Fitting a nanobody to a Lactobacillaceae protein

A tryptophan, flanked in its loop by another tryptophan and a tyrosine, marks this site on the target, a Lactobacillaceae protein annotated as "twin-arginine translocation pathway signal".

Target sequence: MADEQNALVLYFSWSGNTKRAAQQVQRLSGADIEEIQPVVPYSSDYQAAGKRAEGEKDQAIHPEIRPLTSDLTAYDVIYVGFPTWWYQPPMIIHSLFEQNDFKGKRIIPFVTSASSSVTDSVPVLQQLATAAGAELEQGFTANKPRIIEKYFK

Starting nanobody: EVKLVESGGGLVQPGGSLRLSCAASGGSFRVFIMGWYRQTPGKQRDLVADIIHEGWARYGDSVKGRFTISRDNTKNTVYLQMNSLKPEDTAVYYCARLPWHSNYVPDSEYFYWGQGTQVTVSS

This is the structural model for those sequences.
């Protein structure tokens, strides 16, 4: 499938679930890996984080991220990992695409989602990929290690 | 202690209407997705509808166009307006409070079920 030589895993994680999934994707794909970090970290408190996330969604606020240390020009394939927040990508994923150049990249999303699949995030991801000149590929739900393994079979 | 209490169920003839209510106590449900599920004997609970706010609601295919979910955060109440009822809508209807994030654990403090209210559609 995707060859190992030119792939990068970018992920945002709040509770650690997506981080664990991203690390498995890295191991199975041979990709480099980098965490997407907001300039202002989200609180670990459930209600505070949820309230901020809701406000960002409702007001179309795209929180600033720290500059990536990875050089995107080195990669053809970008795995983009995140949890599902309020039935869509966290608004920080908009910031990722806005603050960096993904033109010509193949984007493979992997999503940790409790009650749904990656399909909840597809409408937003397709808009972001199209605007960036990138190709959105079919991603996968990354809730369990065996699902991730199956994708890389 | 979060408690969800459903009301508004009952017996109705095909083509009729019912409005279900779910009152939440033991904390605000503002930072939660609210939903309605239904269950017939011997089957799993199926999603009927869930809602973040009126502009962001989802419906099961079999109820689209007939059912409307809404919520009132000032009263901690979620509603399900059921129109054009059919015999296959007969079920126990459960209110649910769902987490805003994807880390779902069925027995977690963030996911709660009400006790259920029976809806029977029969001529």

That tryptophan is the target's Trp86. Numbering runs sequentially along each chain, not by an antibody scheme, and CDR1 to CDR3 are the nanobody's binding loops. All structures and outcomes here are computed, not measured. Each round makes swaps in the parent, the best design so far.

1. Problem: Suppose F32I/R58M enters the binder. What happens to binding? Solution: It is predicted to weaken. In the parent, Phe32 of CDR1 rests against target Tyr46, while Arg58 of CDR2 hydrogen-bonds to target Tyr87 and pairs with target Asp120. Methionine cannot keep that salt bridge, but the variant has no reliable pose to show which swap matters.

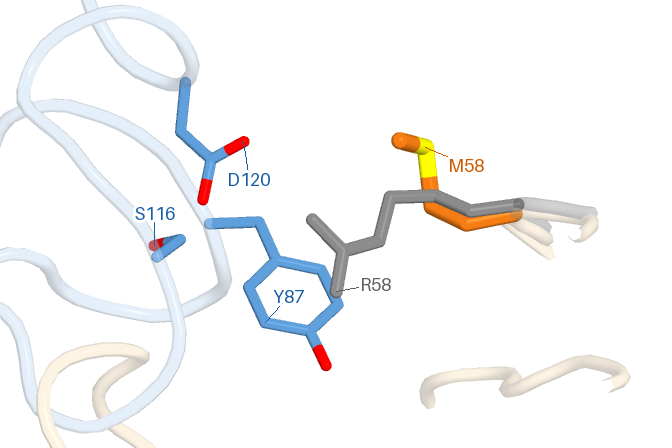
R58M overlaid on the parent's pose, with the old side chain gray, the new one orange, and target Tyr87, Ser116 and Asp120 blue. Only one of the repeated predictions is pictured each time, with dashes for its possible hydrogen bonds; a bond that most other predictions lack is treated as absent in the text.

2. Problem: Imagine the parent with D50P/S102P. How does affinity compare? Solution: Predicted affinity is lower. The parent's Asp50 hydrogen-bonds to target Tyr87, and its Ser102, in CDR3, to target Thr84, Thr112 and Ala114. Proline lacks both a hydroxyl and a backbone NH, a plausible handicap, though the new pose is uncertain.

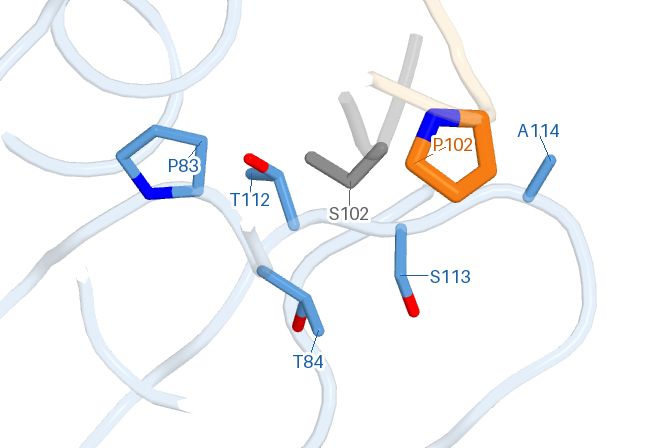
S102P beside target Thr84, Thr112 and Ala114.

3. Problem: What does P99I/Y104W do to binding? Solution: It weakens modelled binding. In CDR3, Pro99 leans on target Tyr46, while Tyr104 has no steady partner. The bulkier replacements may disturb the loop, but the variant cannot be placed with confidence.

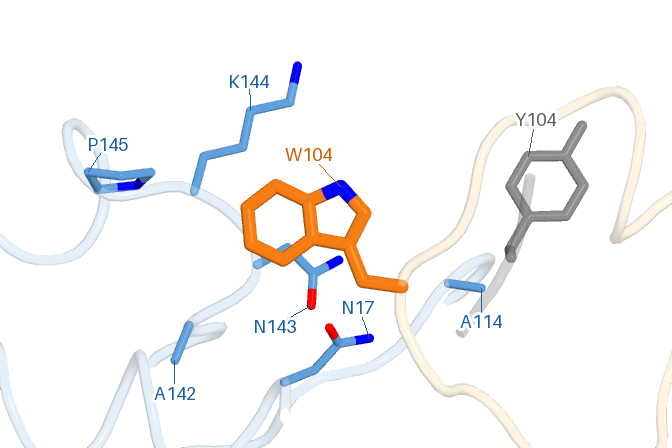
Y104W overlaid on the parent's pose, near target Asn17, Ala114 and Asn143.

4. Problem: Say we make H53Y. Gain, loss or no real change? Solution: A predicted loss. The parent's His53, in CDR2, only grazes target Lys57 and Asp58. The variant's placement is unreliable, and the contacts do not explain the result.

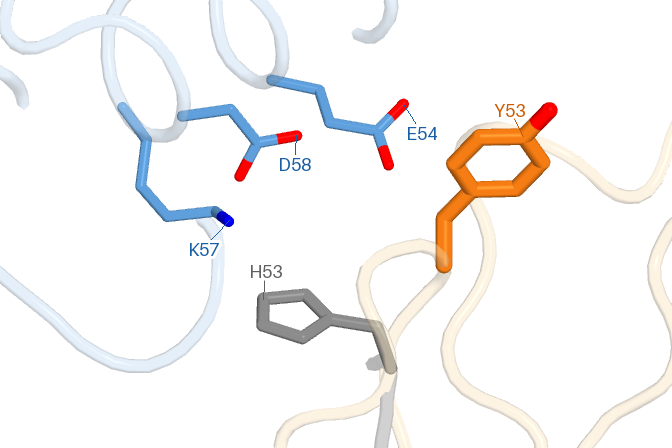
H53Y overlaid on the parent's pose, near target Glu54, Lys57 and Asp58.

5. Problem: Suppose we introduce S102H/Y104L. How does binding respond? Solution: It is expected to weaken. No trustworthy pose emerges, but histidine may be too large where binder Ser102 bonds to target Thr84 and Thr112. The leucine's share is unknown.

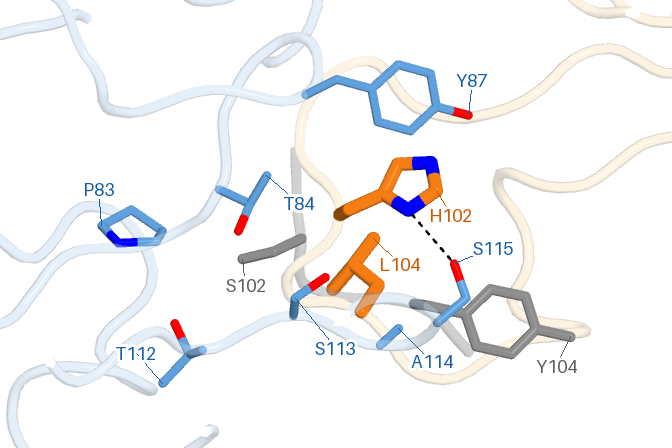
S102H/Y104L with target Thr84, Thr112 and Ser113.

6. Problem: Imagine a version differing only by F32L/D50G. Where does its affinity stand? Solution: Below the parent's, by prediction. The swaps remove the ring against target Tyr46 and the carboxylate bonded to target Tyr87. Either could matter, and the new contacts are unresolved.

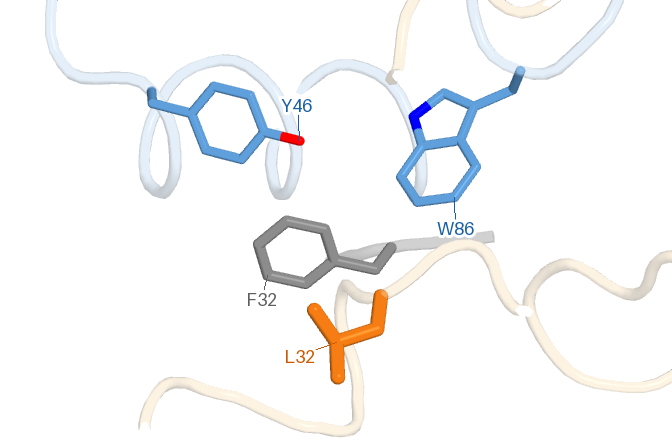
F32L overlaid on the parent's pose, near target Tyr46 and Trp86.

7. Problem: What does F32M do alone? Solution: It weakens predicted binding. The pose is again doubtful, but this swap isolates binder Phe32. Its flat ring probably suits target Tyr46 better than a nonaromatic chain, consistent with rounds 1 and 6.

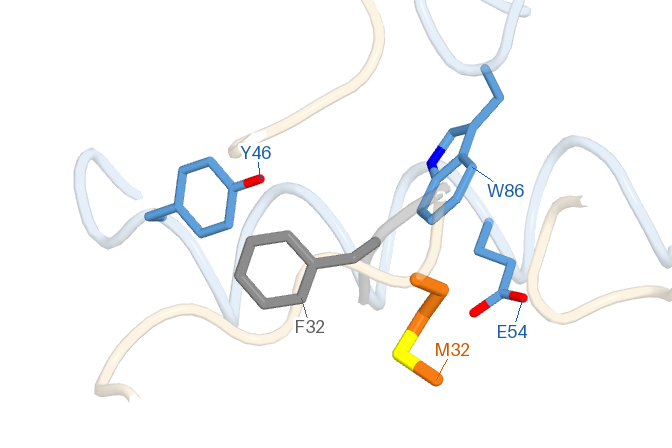
F32M overlaid on the parent's pose, near target Tyr46, Glu54 and Trp86.

8. Problem: Say we build I52V/R58L/S102N. Gain, loss or neither? Solution: A computed loss. Valine shortens the side chain lying on target Trp86 and Tyr87, leucine removes the charge facing target Asp120, and asparagine adds bulk by target Thr112. Without a dependable pose, all remain suspects.

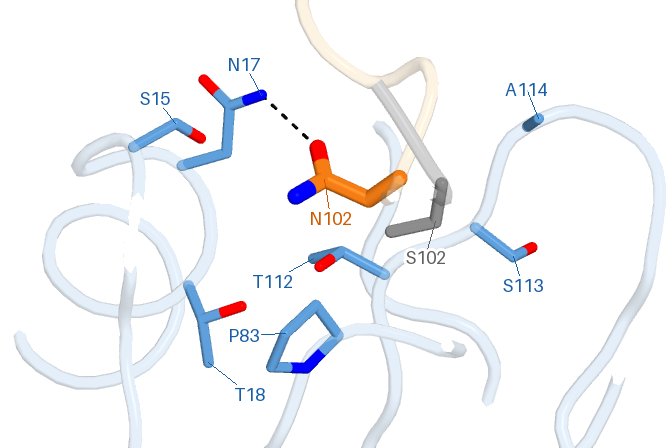
S102N among target Asn17, Pro83 and Thr112.

9. Problem: Suppose the binder receives V31L/N103D. What happens? Solution: Binding is predicted to improve, and this variant replaces the start as parent. Binder Leu31 keeps valine's contacts with target Gly50 and Trp86 and also reaches Gln47 and Lys51 on the target helix. Binder Asn103 only brushes the surface, whereas Asp103 hydrogen-bonds to target Trp14, Ser15, Asn17 and Thr18. Backbone NH groups and hydroxyls where a loop enters a helix often welcome a carboxylate, although neither swap is tested alone.

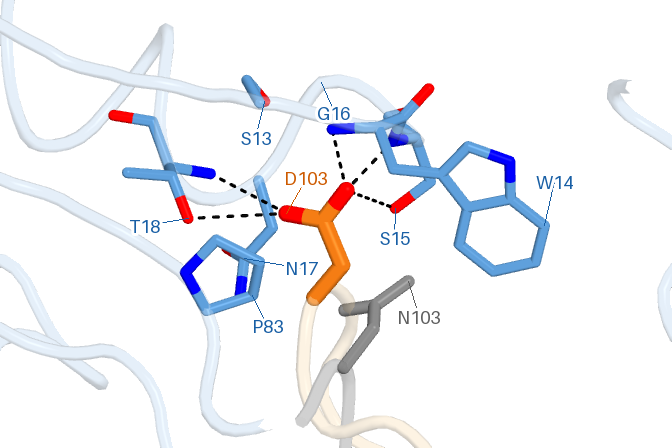
N103D by target Ser13 through Thr18, with the old binder overlaid on the new pose.

10. Problem: Imagine this parent with only H101S. How does affinity compare? Solution: Predicted affinity is far higher, and the swap is kept. Binder His101 lies against target Trp14 and Tyr46, while Ser101 instead touches and hydrogen-bonds to target Trp85. CDR2 also gains hydrogen bonds to target Tyr87 and Ser115, suggesting that the smaller residue lets the whole binder seat better.

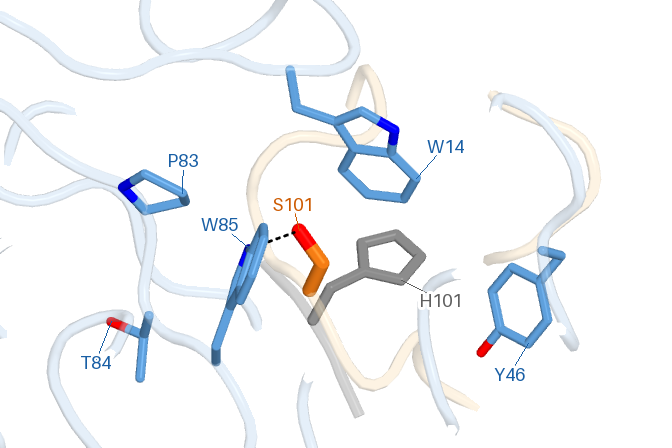
H101S beside target Trp14, Tyr46 and Trp85.

11. Problem: What does I33L/W100F/S102L do? Solution: It greatly weakens modelled binding. Binder Leu33 still touches target Tyr87, and Phe100 keeps tryptophan's partners, including target Tyr46, Trp85 and Trp86. Binder Leu102, however, loses serine's side-chain hydrogen bonds to target Thr84, Thr112 and Ser113. That is a plausible cost, though the smaller ring at position 100 may contribute.

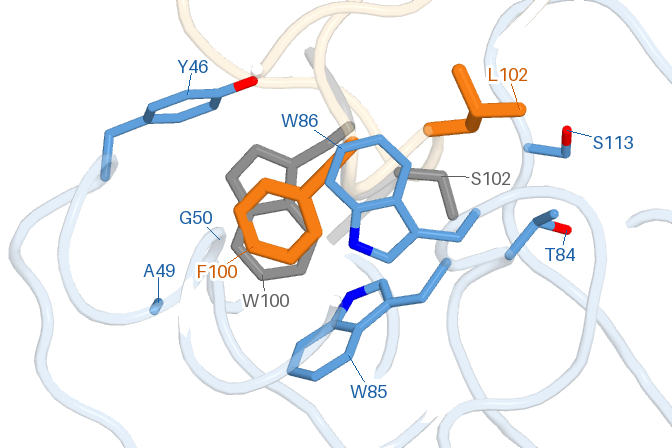
W100F/S102L with target Tyr46, Thr84, Trp85 and Trp86.

12. Problem: Say we engineer H53M/L98V/Y104K. Gain, loss or no change? Solution: A large predicted loss. The parent's His53 now bonds to target Glu54 and touches target Trp86, whereas methionine holds neither. Its Tyr104 now lies against target Trp14, Ser15 and Tyr46, of which lysine keeps only Ser15. Binder position 98 is marginal either way, so the lost rings may matter more.

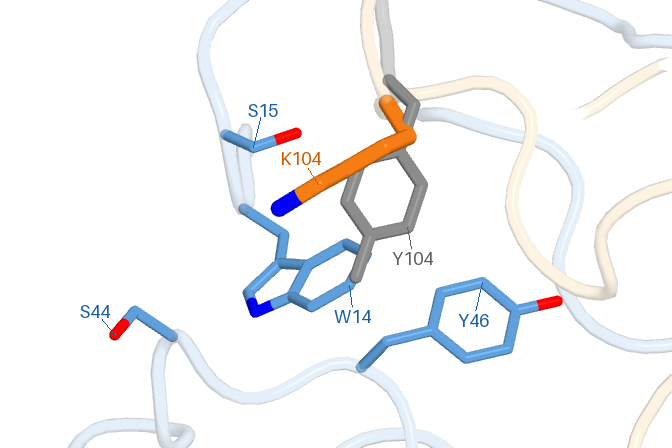
Y104K near target Trp14, Ser15 and Tyr46.

13. Problem: Suppose H53Y/R58K goes in. What happens to binding? Solution: It is expected to improve, and both swaps carry forward. Binder Tyr53 rests on target Glu54 and Trp86 and hydrogen-bonds to target Asp58. Binder Lys58 preserves the salt bridge to target Asp120 and adds a bond to target Ser116. H53Y alone fares worse in round 4, so either the lysine or the intervening swaps probably make the difference.

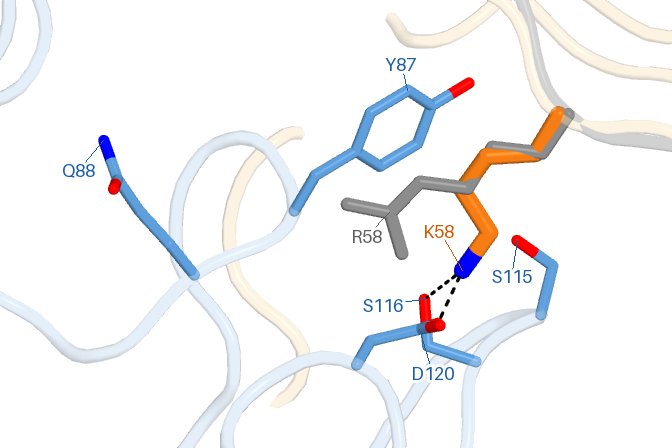
R58K beside target Tyr87, Ser116 and Asp120.

14. Problem: Imagine changing only R30S/Y104F. How does affinity compare? Solution: It is computed to be far lower. Binder Ser30 loses arginine's salt bridge to target Glu54. Binder Phe104 keeps tyrosine's packing but loses a backbone hydrogen bond with target Ser15. The bridge from binder Glu54 to target Lys57 also disappears, so weaker charge pairing along that helix is a likely contributor.

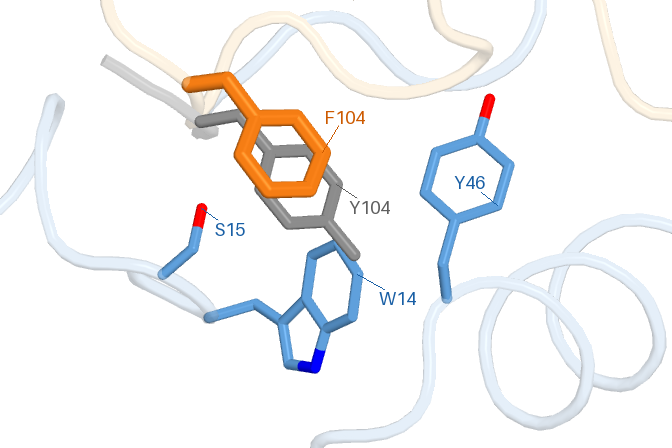
Y104F with target Trp14, Ser15 and Tyr46.

15. Problem: What does I52Y/P99A do to binding? Solution: It weakens it in the prediction. Binder Ala99 still meets target Tyr46, and Tyr52 keeps isoleucine's partners while adding a bond to the backbone of target Trp86. Yet binder Ile33 and Ile51 lose their hold on target Tyr87, perhaps because the larger ring displaces its neighbours.

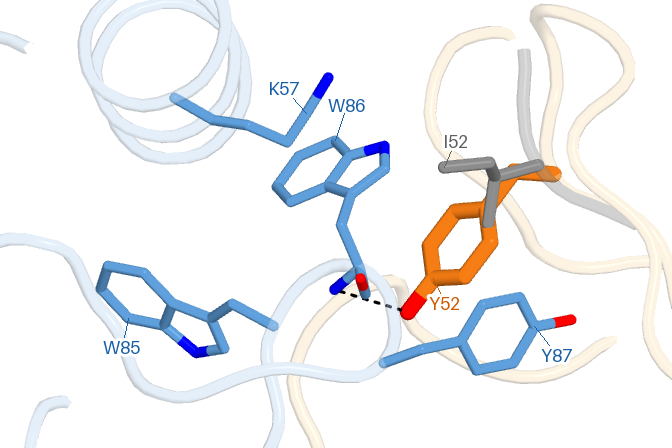
I52Y near target Lys57, Trp86 and Tyr87.

16. Problem: Say we try D103T/Y104R. Gain, loss or neither? Solution: A predicted loss. The parent's Asp103 hydrogen-bonds along target Ser13 through Thr18, a stretch that threonine scarcely reaches. Binder Arg104 gives up aromatic packing and brings a positive charge near target Arg20. Both changes plausibly hurt.

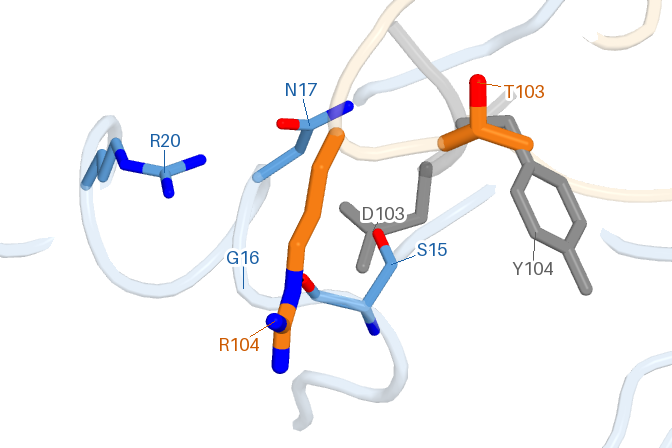
D103T/Y104R near target Ser15, Asn17 and Arg20, with the old binder overlaid on the new pose.

17. Problem: Suppose we add E54D/W56T/V105D. How does binding respond? Solution: It is predicted to improve, making this the parent. Binder Asp54, like the glutamate before it, pairs with target Lys57 while sitting near the like-charged target Asp58. Binder Thr56 keeps contact with target Tyr87 but gives up tryptophan's packing on Lys57. Binder Asp105 trades valine's contact with target Asn17 for a salt bridge to target Arg20, a plausible benefit that is not tested separately.

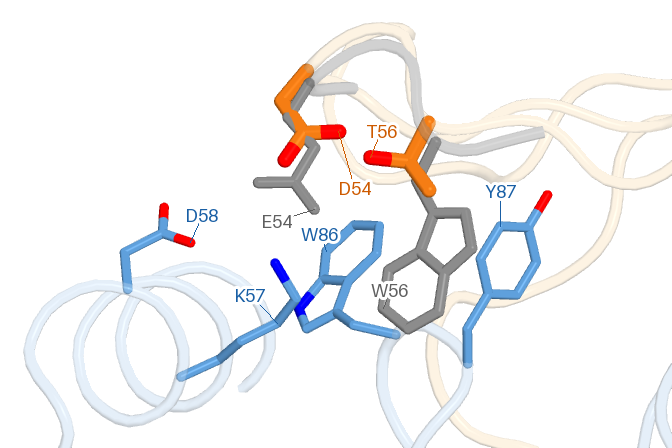
E54D/W56T beside target Lys57, Asp58 and Tyr87.

18. Problem: Imagine the parent with S101T/S102T. How does affinity compare? Solution: Predicted affinity is roughly unchanged, so the parent stays. Binder Thr101 still hydrogen-bonds to target Trp85, and Thr102 to target Thr84 and Thr112. There seems to be room for the extra methyl groups while the hydroxyls do the same work.

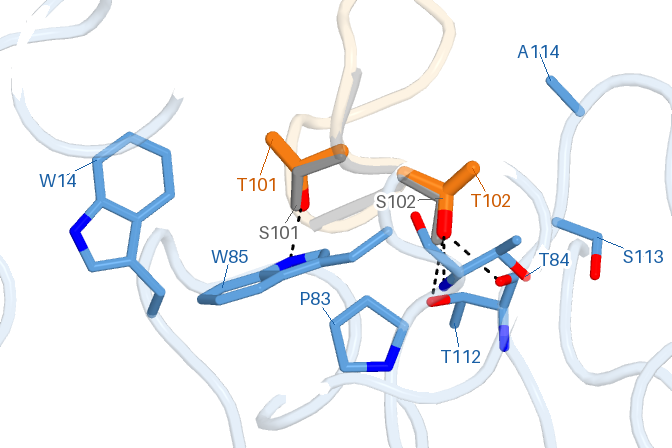
S101T/S102T with target Thr84, Trp85 and Thr112.

The best design comes from round 17. It carries V31L/H53Y/E54D/W56T/R58K/H101S/N103D/V105D and is predicted to bind far better than the start.

Final sequence: EVKLVESGGGLVQPGGSLRLSCAASGGSFRLFIMGWYRQTPGKQRDLVADIIYDGTAKYGDSVKGRFTISRDNTKNTVYLQMNSLKPEDTAVYYCARLPWSSDYDPDSEYFYWGQGTQVTVSS

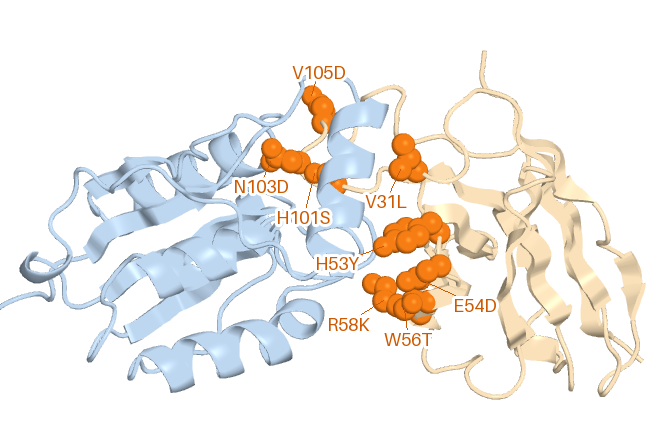
The final complex, with the target pale blue, the binder pale orange and side chains that differ from the start as orange spheres.

What does this target want? The predictions favor a CDR3 that sets Trp100 among target Tyr46, Trp85 and Trp86, followed by small hydroxyl residues at 101 and 102. They then favor Asp103 against the target loop around Ser15, tyrosine at 104, and an acid at 105 facing target Arg20.

In the other binder loops, they favor Leu31, Phe32 and, in this setting, Tyr53 along the target helix, with Asp50 and Ile52 against target Tyr87. Positive charges at binder positions 30 and 58 complement target Glu54 and Asp120. The predictions disfavor bulk at binder positions 101 and 102, proline at 102, a nonaromatic residue at 32, a positive charge at 104 and the removal of salt bridges. Only the preferences at 32 and 101 rest on single swaps, so the rest remain inferences from combined changes and modelled contacts.